Residue replacements in an antibody Fv against FliT

The target was the flagellar protein FliT from Opitutae, with the sequence: MSASKFSRFLEFLELHENLLHAETQAIAAKHLDTIESLIEAKQENLNFLLEAKEELKSNPRDDQRADELIEKILELQDRNTKSFSKLYQDKALEKKGRGREQLSQDKRLKRAYLG

The starting Fv, numbered sequentially along each chain, was: VH: QVQLVQSGAEVKKPGSSVKVSCKASGGTFSDDIFSWVRQAPGQGLEWMGWILLSVGFANYAQKFQGRVIITADESSNTAYMELNSLKSEDTAVYYCAKLPLTDSKKKKKGSDENKEIWGQGTMVTVSS VL: DIVLTQTPLSLPVSLGDQASISCRSSQSLVYGKGKTFLHWYLQKPGQSPKLLIYKVSNRESGVPDRFSGSGSGTDFTLKISRVEAEDLGVYFCSQGLLLNKMTFGAGTKLELK

This is the structural model for those sequences.
């Protein structure tokens, strides 16, 4: 019962970490379409994760593995946010000569990622 | 029309390696997951790992960690699965399958690009 | 690890029969409120598996409405309202998100009497 629900919560944490690693690679490669898709996947998985957390009877931070995963996820998210901000800043400097579709994508990504 | 075409059947000796290819055509695949699943004769299906094609990030089933390498060539829309240190137990049909990165894209109807599509399978026989 | 147990392993039918295949999970497959990643595949002789039903009850595009899925928690059922020749083969249930960490049942062979 509670072990099964906690195991599912861990599964979502592990998937979230993997999505963040993939996002790190996509940002480094400047693959804007892939970044947008990964943001959508992370949001979807975050919704699953929060719902799974609501069914837990204890604080997941009390488990060493979950606590380590949560800390890693927060660290990766912070690093990806900084890397994306740099990419967005660099893209803004290159606006001359860019089409409306690319500029619209930049605004969508800024709103989704930086708020 | 979306298709996944895999490389041909292989016969291998124990201790060797095999590399199976899976080429996608008929659509856009950069944001798709390519997953590898095998089926031993008379047995069920066993997941091996997946790769996000556009960036080459792969994740592996624990059973295969250390023996399997999944890679991608985005320019040719091709995923590869290499299995090392082959044993007779590795005799199986190896399938690739493609699906979208998010569950929400899977809900969209009328587009083959959003469907889960499987390759035809590649028979790998490991015998001395 | 999650174990999916299918019953029956062999299901002999006549064309036009209703067929019912069961899948039982060793653990609940409910992820949050109402989200259950339990799927059904058909593998026809000599072919690769094809997705029929995803997330318990959703038919994949192109799947006839004679196929329906139901269930919750640990117990799931695939029904075929009127079996046609093209429906013969092995049916697998599976669990997993986006083919990630997927587990499959052993299969149910739907075959002619």
């Amino acid at each position: 019962m509670s072990a099964s629900k906690f195991s599912r919560f861990l599964e979502f944490l592990e998937l979230h970490e993997n999505l963040l690693h993939a996002e790190t690679q996509a940002i480094a490669a400047k693959h804007l379409d892939t970044i947008e898709s990964l943001i959508e996947a992370k949001q979807e998985n975050l919704n699953f994760l929060l719902e799974a957390k609501e069914e837990l009877k204890s604080n997941p931070r009390d488990d060493q593995r979950a606590d380590e995963l949560i800390e890693k996820i927060l660290e990766l998210q912070d690093r990806n946010t900084k890397s994306f901000s740099k990419l967005y800043q660099d893209k803004a400097l290159e606006k001359k000569g860019r089409g409306r579709e690319q500029l619209s994508q930049d605004k969508r990504l800024k709103r989704a990622y930086l708020g | 029309q979306v298709q996944l075409v895999q490389s041909g059947a292989e016969v291998k000796k124990p201790g060797s390696s095999v590399k199976v290819s899976c080429k996608a055509s008929g659509g856009t695949f950069s944001d798709d997951i390519f997953s590898w699943v095998r089926q031993a004769p008379g047995q069920g299906l066993e997941w091996m790992g997946w790769i996000l094609l556009s960036v080459g990030f792969a994740n592996y089933a624990q059973k295969f960690q250390g023996r399997v390498i999944i890679t991608a060539d985005e320019s040719s829309n091709t995923a590869y699965m290499e299995l090392n240190s082959l044993k007779s137990e590795d005799t199986a049909v190896y399938y690739c399958a493609k699906l979208p990165l998010t569950d929400s894209k899977k809900k969209k109807k009328g587009s083959d690009e959003n469907k889960e599509i499987w390759g035809q399978g590649t028979m790998v026989t490991v015998s001395s | 690890d999650i174990v999916l147990t299918q019953t029956p392993l062999s299901l002999p039918v006549s064309l036009g029969d209703q067929a019912s295949i069961s899948c039982r999970s060793s653990q609940s497959l409910v992820y949050g409120k109402g989200k259950t990643f339990l799927h059904w595949y058909l593998q026809k002789p000599g072919q690769s598996p094809k997705l029929l039903i995803y997330k318990v009850s959703n038919r994949e595009s192109g799947v006839p409405d004679r196929f329906s899925g139901s269930g919750s928690g640990t117990d799931f059922t695939l029904k075929i309202s009127r079996v046609e020749a093209e429906d013969l083969g092995v049916y697998f249930c599976s669990q997993g998100l986006l083919l990630n960490k997927m587990t499959f049942g052993a299969g149910t062979k739907l075959e002619l009497k």

All structures and outcomes here were computed by structure prediction, and none was measured.

The first trial changed heavy Leu52 to Trp, and the predicted verdict was much weaker binding. The leucine, in CDR-H2, had rested against target Leu38. With tryptophan the complex could not be modelled reliably, suggesting too little room for an indole.

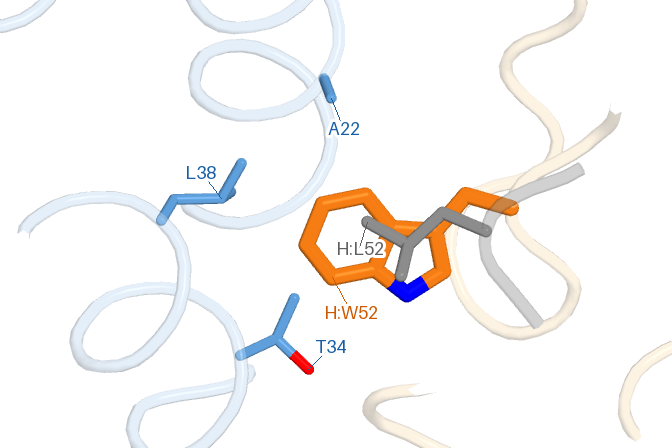
Heavy Leu52 to Trp near target Ala22, Thr34 and Leu38, with the old side chain gray, the new one orange and target residues blue. Here and below, any dashes link polar atoms that lie close in one sampled model; the text counts only contacts that most of the models share.

With light Gln27 to Asn, Val30 to Thr and Phe37 to Ala, all in CDR-L1, predicted binding was about as tight as for the reference, still the starting design. Asn27 kept the contact with target Ser4, and Thr30 grazed target Arg8 as valine had. Ala37 gave up the ring's contacts with target Phe12 and Phe48, while heavy Ser54 and Glu74 picked up target His31, perhaps compensating.

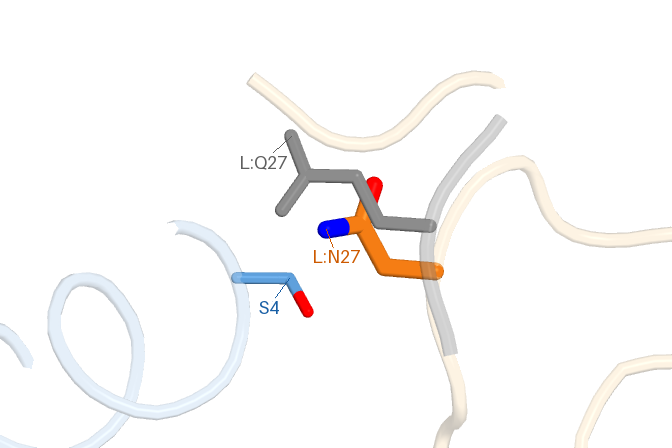
Light Gln27 to Asn beside target Ser4.

Judged against the reference, light Tyr31 to Pro had a modelled hold neither firmer nor looser. Proline lost the tyrosine's contact with target Arg8 but still met Phe12, so the aromatic ring seemed dispensable in this pose.

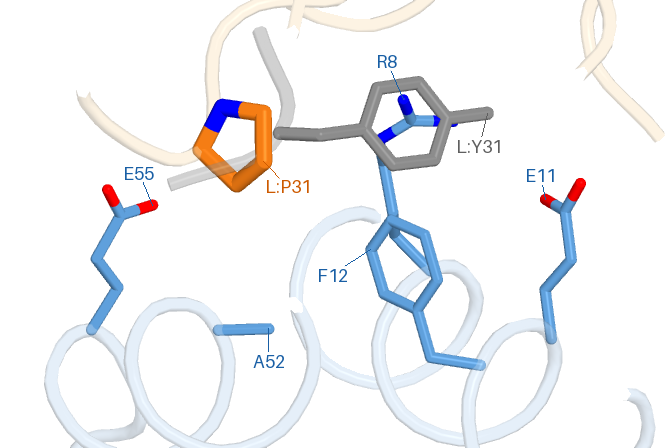
Light Tyr31 to Pro, with target Arg8, Glu11 and Phe12.

After heavy Ser104 to Arg, light Ser28 to His and light Gly32 to Arg, the Fv was expected to bind more loosely. Arg104 only brushed target Glu40, and His28 lost the serine's faint contact with target Arg8. Arg32 lay against target Glu51, with a backbone hydrogen bond. Neither arginine formed a salt bridge, but the contacts did not explain the decline.

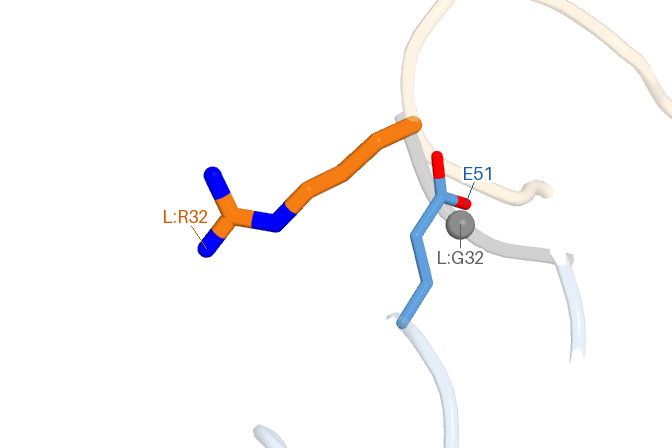
Light Gly32 to Arg at target Glu51, with the old binder laid onto the new pose.

Predicted binding with heavy Leu101 to Val, heavy Ser104 to Gly and light Lys35 to Glu worsened sharply, and no dependable complex emerged. Leu101, in CDR-H3, had covered target Ser37, Leu38 and Ala41, while Lys35 had lain against target Phe48 and paired with Glu51. Valine's shorter reach and the charge reversal beside a carboxylate were both plausible causes.

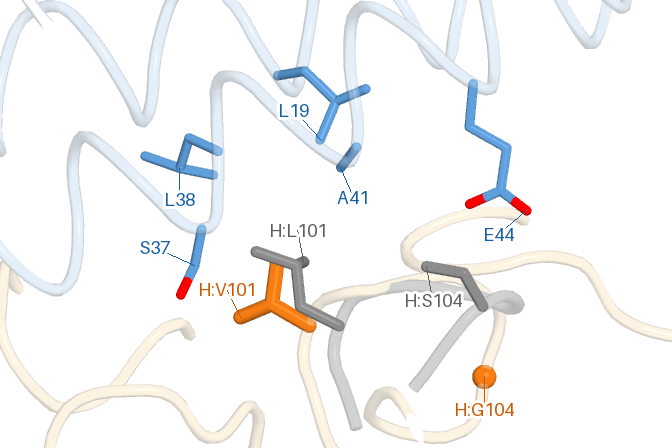
Heavy Leu101 to Val and Ser104 to Gly, with target Ser37, Leu38, Ala41 and Glu44.

For heavy Leu101 to Tyr, light Val30 to Gly and light Asn100 to Glu, the computed verdict was weaker binding. Tyr101 kept target Ser37 and Leu38 but missed Ala41, and Gly30 no longer reached target Arg8. Glu100, in CDR-L3, traded a marginal contact with target Leu15 for a position near Glu11, where like charges probably repelled.

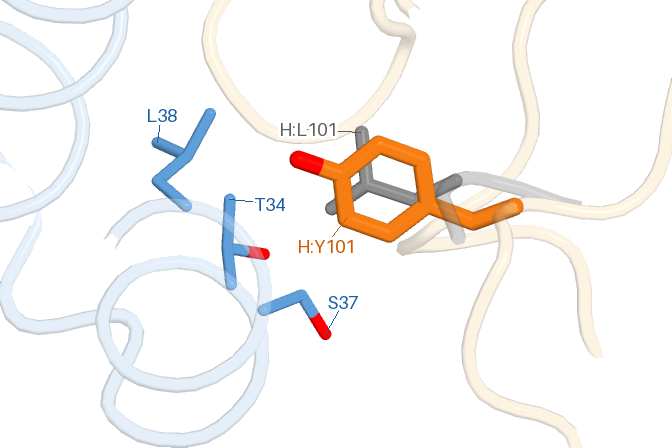
Heavy Leu101 to Tyr near target Thr34, Ser37 and Leu38, with the old binder laid onto the new pose.

With heavy Phe57 to Leu, heavy Leu101 to Trp and light Gln27 to His, the Fv was predicted to bind far less tightly, and its placement became uncertain. Phe57, in CDR-H2, had spanned target Asn18, His21, Ala22 and Gln25. Losing that flat ring or crowding position 101 could each have been responsible.

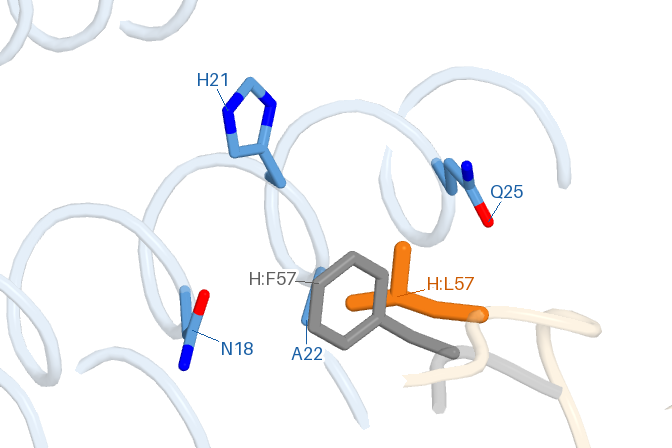
Heavy Phe57 to Leu, with target Asn18, His21, Ala22 and Gln25.

Against the reference, light Ser28 to Asp left the modelled grip about the same. The serine had skimmed target Arg8; the aspartate instead made a backbone hydrogen bond with target Ser4, and light Lys33 reached target Glu51. These peripheral contacts apparently added little.

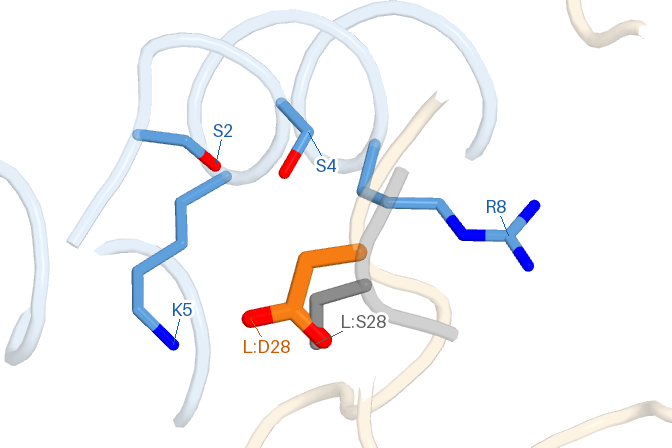
Light Ser28 to Asp near target Ser2, Ser4, Lys5 and Arg8.

After heavy Leu52 to Asp, heavy Leu101 to Pro and light Val30 to Tyr, expected binding was much looser, with no trustworthy arrangement of the complex. Both leucines that had met target Leu38 were gone. A carboxylate beside that greasy side chain and a proline constraining CDR-H3 were likely liabilities, though neither was isolated.

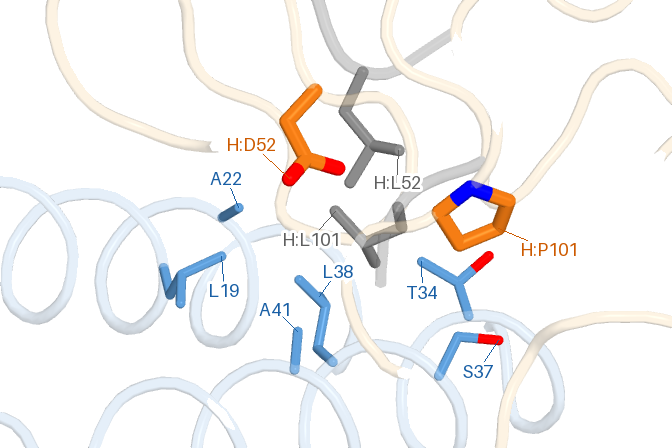
Heavy Leu101 to Pro and Leu52 to Asp around target Thr34, Ser37, Leu38 and Ala41, with the variant laid onto the earlier design's pose.

Computed binding with heavy Asn59 to Phe, Leu101 to Arg and Lys105 to Arg fell steeply, again without a credible pose. Asn59 and Lys105 had only grazed target Asn18 and Ser37, respectively. Suspicion therefore fell on Arg101, a long, charged side chain at a largely nonpolar patch.

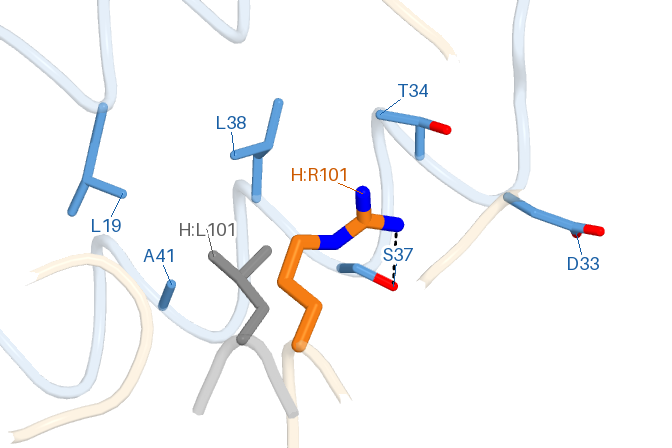
Heavy Leu101 to Arg, with target Ser37, Leu38 and Ala41.

For heavy Phe57 to Tyr, the predicted verdict was stronger binding. The ring kept its contacts with target Asn18, His21, Ala22 and Gln25 and added a hydrogen bond to Asn18, which heavy Trp50 now also met. The hydroxyl apparently supplied a polar partner without costing any packing. This variant became the reference.

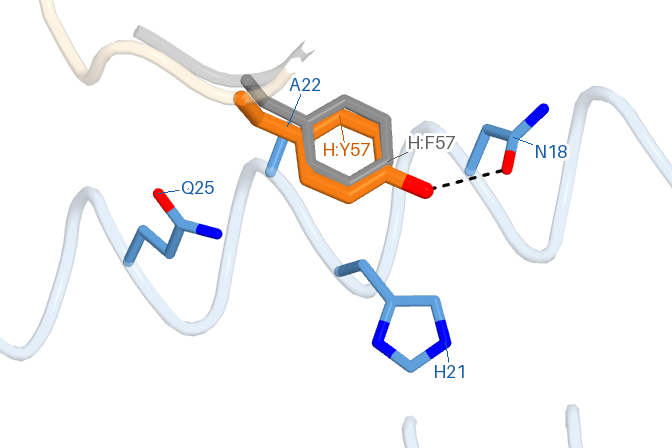
Heavy Phe57 to Tyr, with target Asn18, His21, Ala22 and Gln25.

With heavy Leu99 to Gly, light Val30 to Leu and light Asn100 to Met, the Fv was predicted to bind more tightly. Neither heavy 99 nor light 30 held a lasting target contact before or after, and Met100 just reached target Leu15, as asparagine had. Light Leu97 even eased away from target Phe48, so the contacts left the gain unexplained. All three replacements joined the reference.

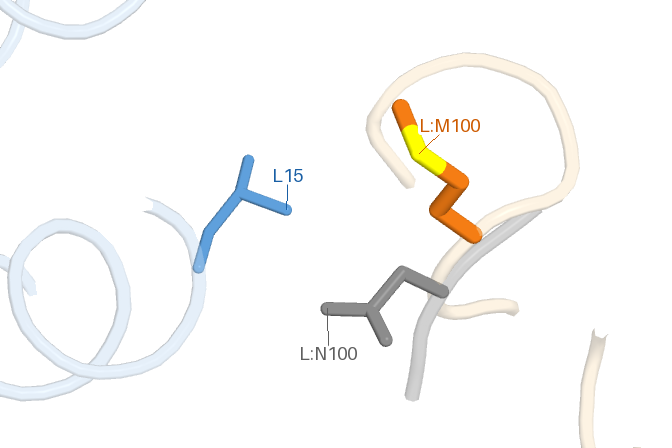
Light Asn100 to Met beside target Leu15.

Compared with that reference, heavy Ser30 to Asn, heavy Ser104 to Asn and light Leu97 to Trp gave a similar modelled hold. Where leucine had skimmed target Leu15 and Phe48, Trp97 sat against both, plus Ala41, Glu44 and Asn45. Asn30 stayed marginal near target Thr34. Position 104 lost its backbone hydrogen bond with target Glu44, and heavy Lys105 its bond to target Ser37, possibly cancelling the extra packing. The reference stood.

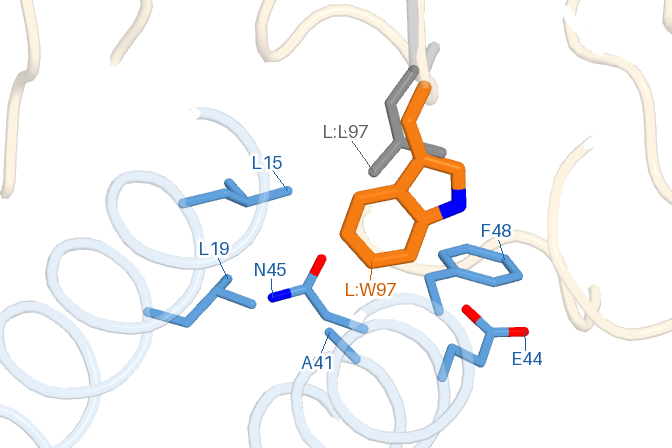
Light Leu97 to Trp among target Leu15, Ala41, Glu44, Asn45 and Phe48.

After heavy Asp31 to Phe, Ser54 to Asn and Tyr57 to Phe, the Fv was expected to bind far more loosely. Phe31, in CDR-H1, touched target Asp33 and Thr34 but could not replace the aspartate's hydrogen bonds to Thr34 and Ser37. Asn54 lost the serine's bonds with target His31 and Thr34, and heavy Phe57 and Asn59 no longer hydrogen-bonded to target Asn18. Stripping this polar network probably explained the drop.

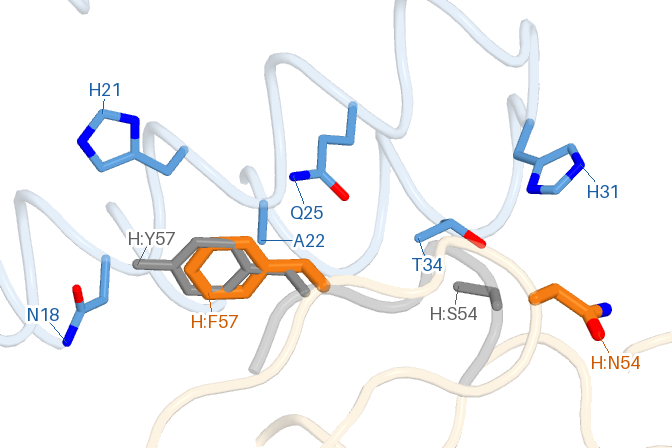
Heavy Tyr57 to Phe and Ser54 to Asn, with target Asn18, His21, His31 and Thr34.

Predicted binding with heavy Leu52 to Val, light Leu98 to Pro and light Lys101 to Pro improved. Val52 let go of target Leu38, Pro98 came to graze target Leu15, and Pro101 gave up a salt bridge with target Glu11. The pose shifted: light Tyr31 gained target Leu15 and a backbone hydrogen bond with Arg8, and heavy Thr102 met target Ser37. Meanwhile heavy Tyr57 left target Gln25, and the bonds from heavy Ser54 to target Thr34 and heavy Asn59 to target Asn18 disappeared. The gain may have come from this reseating, though no single replacement could be credited. All three were kept.

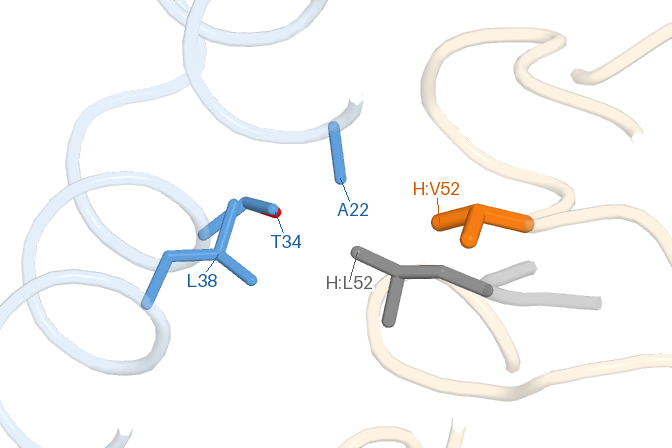
Heavy Leu52 to Val near target Ala22, Thr34 and Leu38.

That variant was the best overall, with a confidently modelled interface and far better predicted binding than the start. It carried heavy Val52, Tyr57 and Gly99 and light Leu30, Pro98, Met100 and Pro101: VH: QVQLVQSGAEVKKPGSSVKVSCKASGGTFSDDIFSWVRQAPGQGLEWMGWIVLSVGYANYAQKFQGRVIITADESSNTAYMELNSLKSEDTAVYYCAKGPLTDSKKKKKGSDENKEIWGQGTMVTVSS VL: DIVLTQTPLSLPVSLGDQASISCRSSQSLLYGKGKTFLHWYLQKPGQSPKLLIYKVSNRESGVPDRFSGSGSGTDFTLKISRVEAEDLGVYFCSQGLPLMPMTFGAGTKLELK

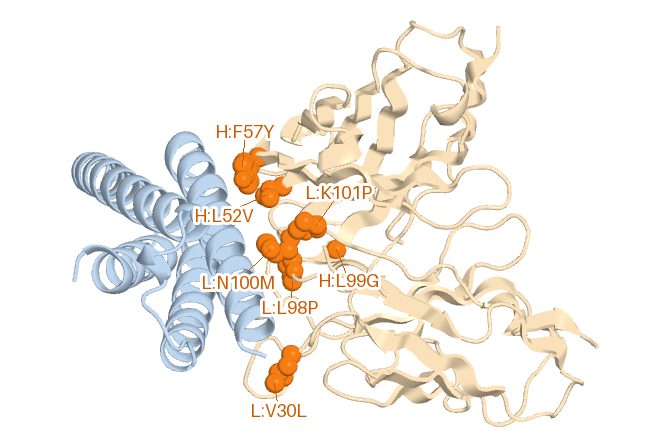
The final complex, target pale blue and binder pale orange, with side chains that differ from the start as orange spheres.

The predictions favored nonpolar cover for FliT's helices, secured by hydrogen bonds. The clearest preference was tyrosine at heavy 57, lying over target His21 and Ala22 and bonding to Asn18. The best design also kept heavy Asp31 bonded to target Thr34 and Ser37, heavy Leu101 against target Leu38, and a modest aliphatic residue at heavy 52. On the light chain, Tyr31, though replaceable in the starting pose, ended up covering target Phe12, Leu15 and Phe48. Light Leu99 and Met100 met target Leu19 and Leu15, respectively, and light Lys35 paired with target Glu44.

The predictions argued against tryptophan at heavy 52. Less certainly, because these came in combinations, they disfavored replacing heavy Leu101, removing the heavy chain's hydrogen-bonding groups, and placing acidic residues near target Leu38 or its glutamates.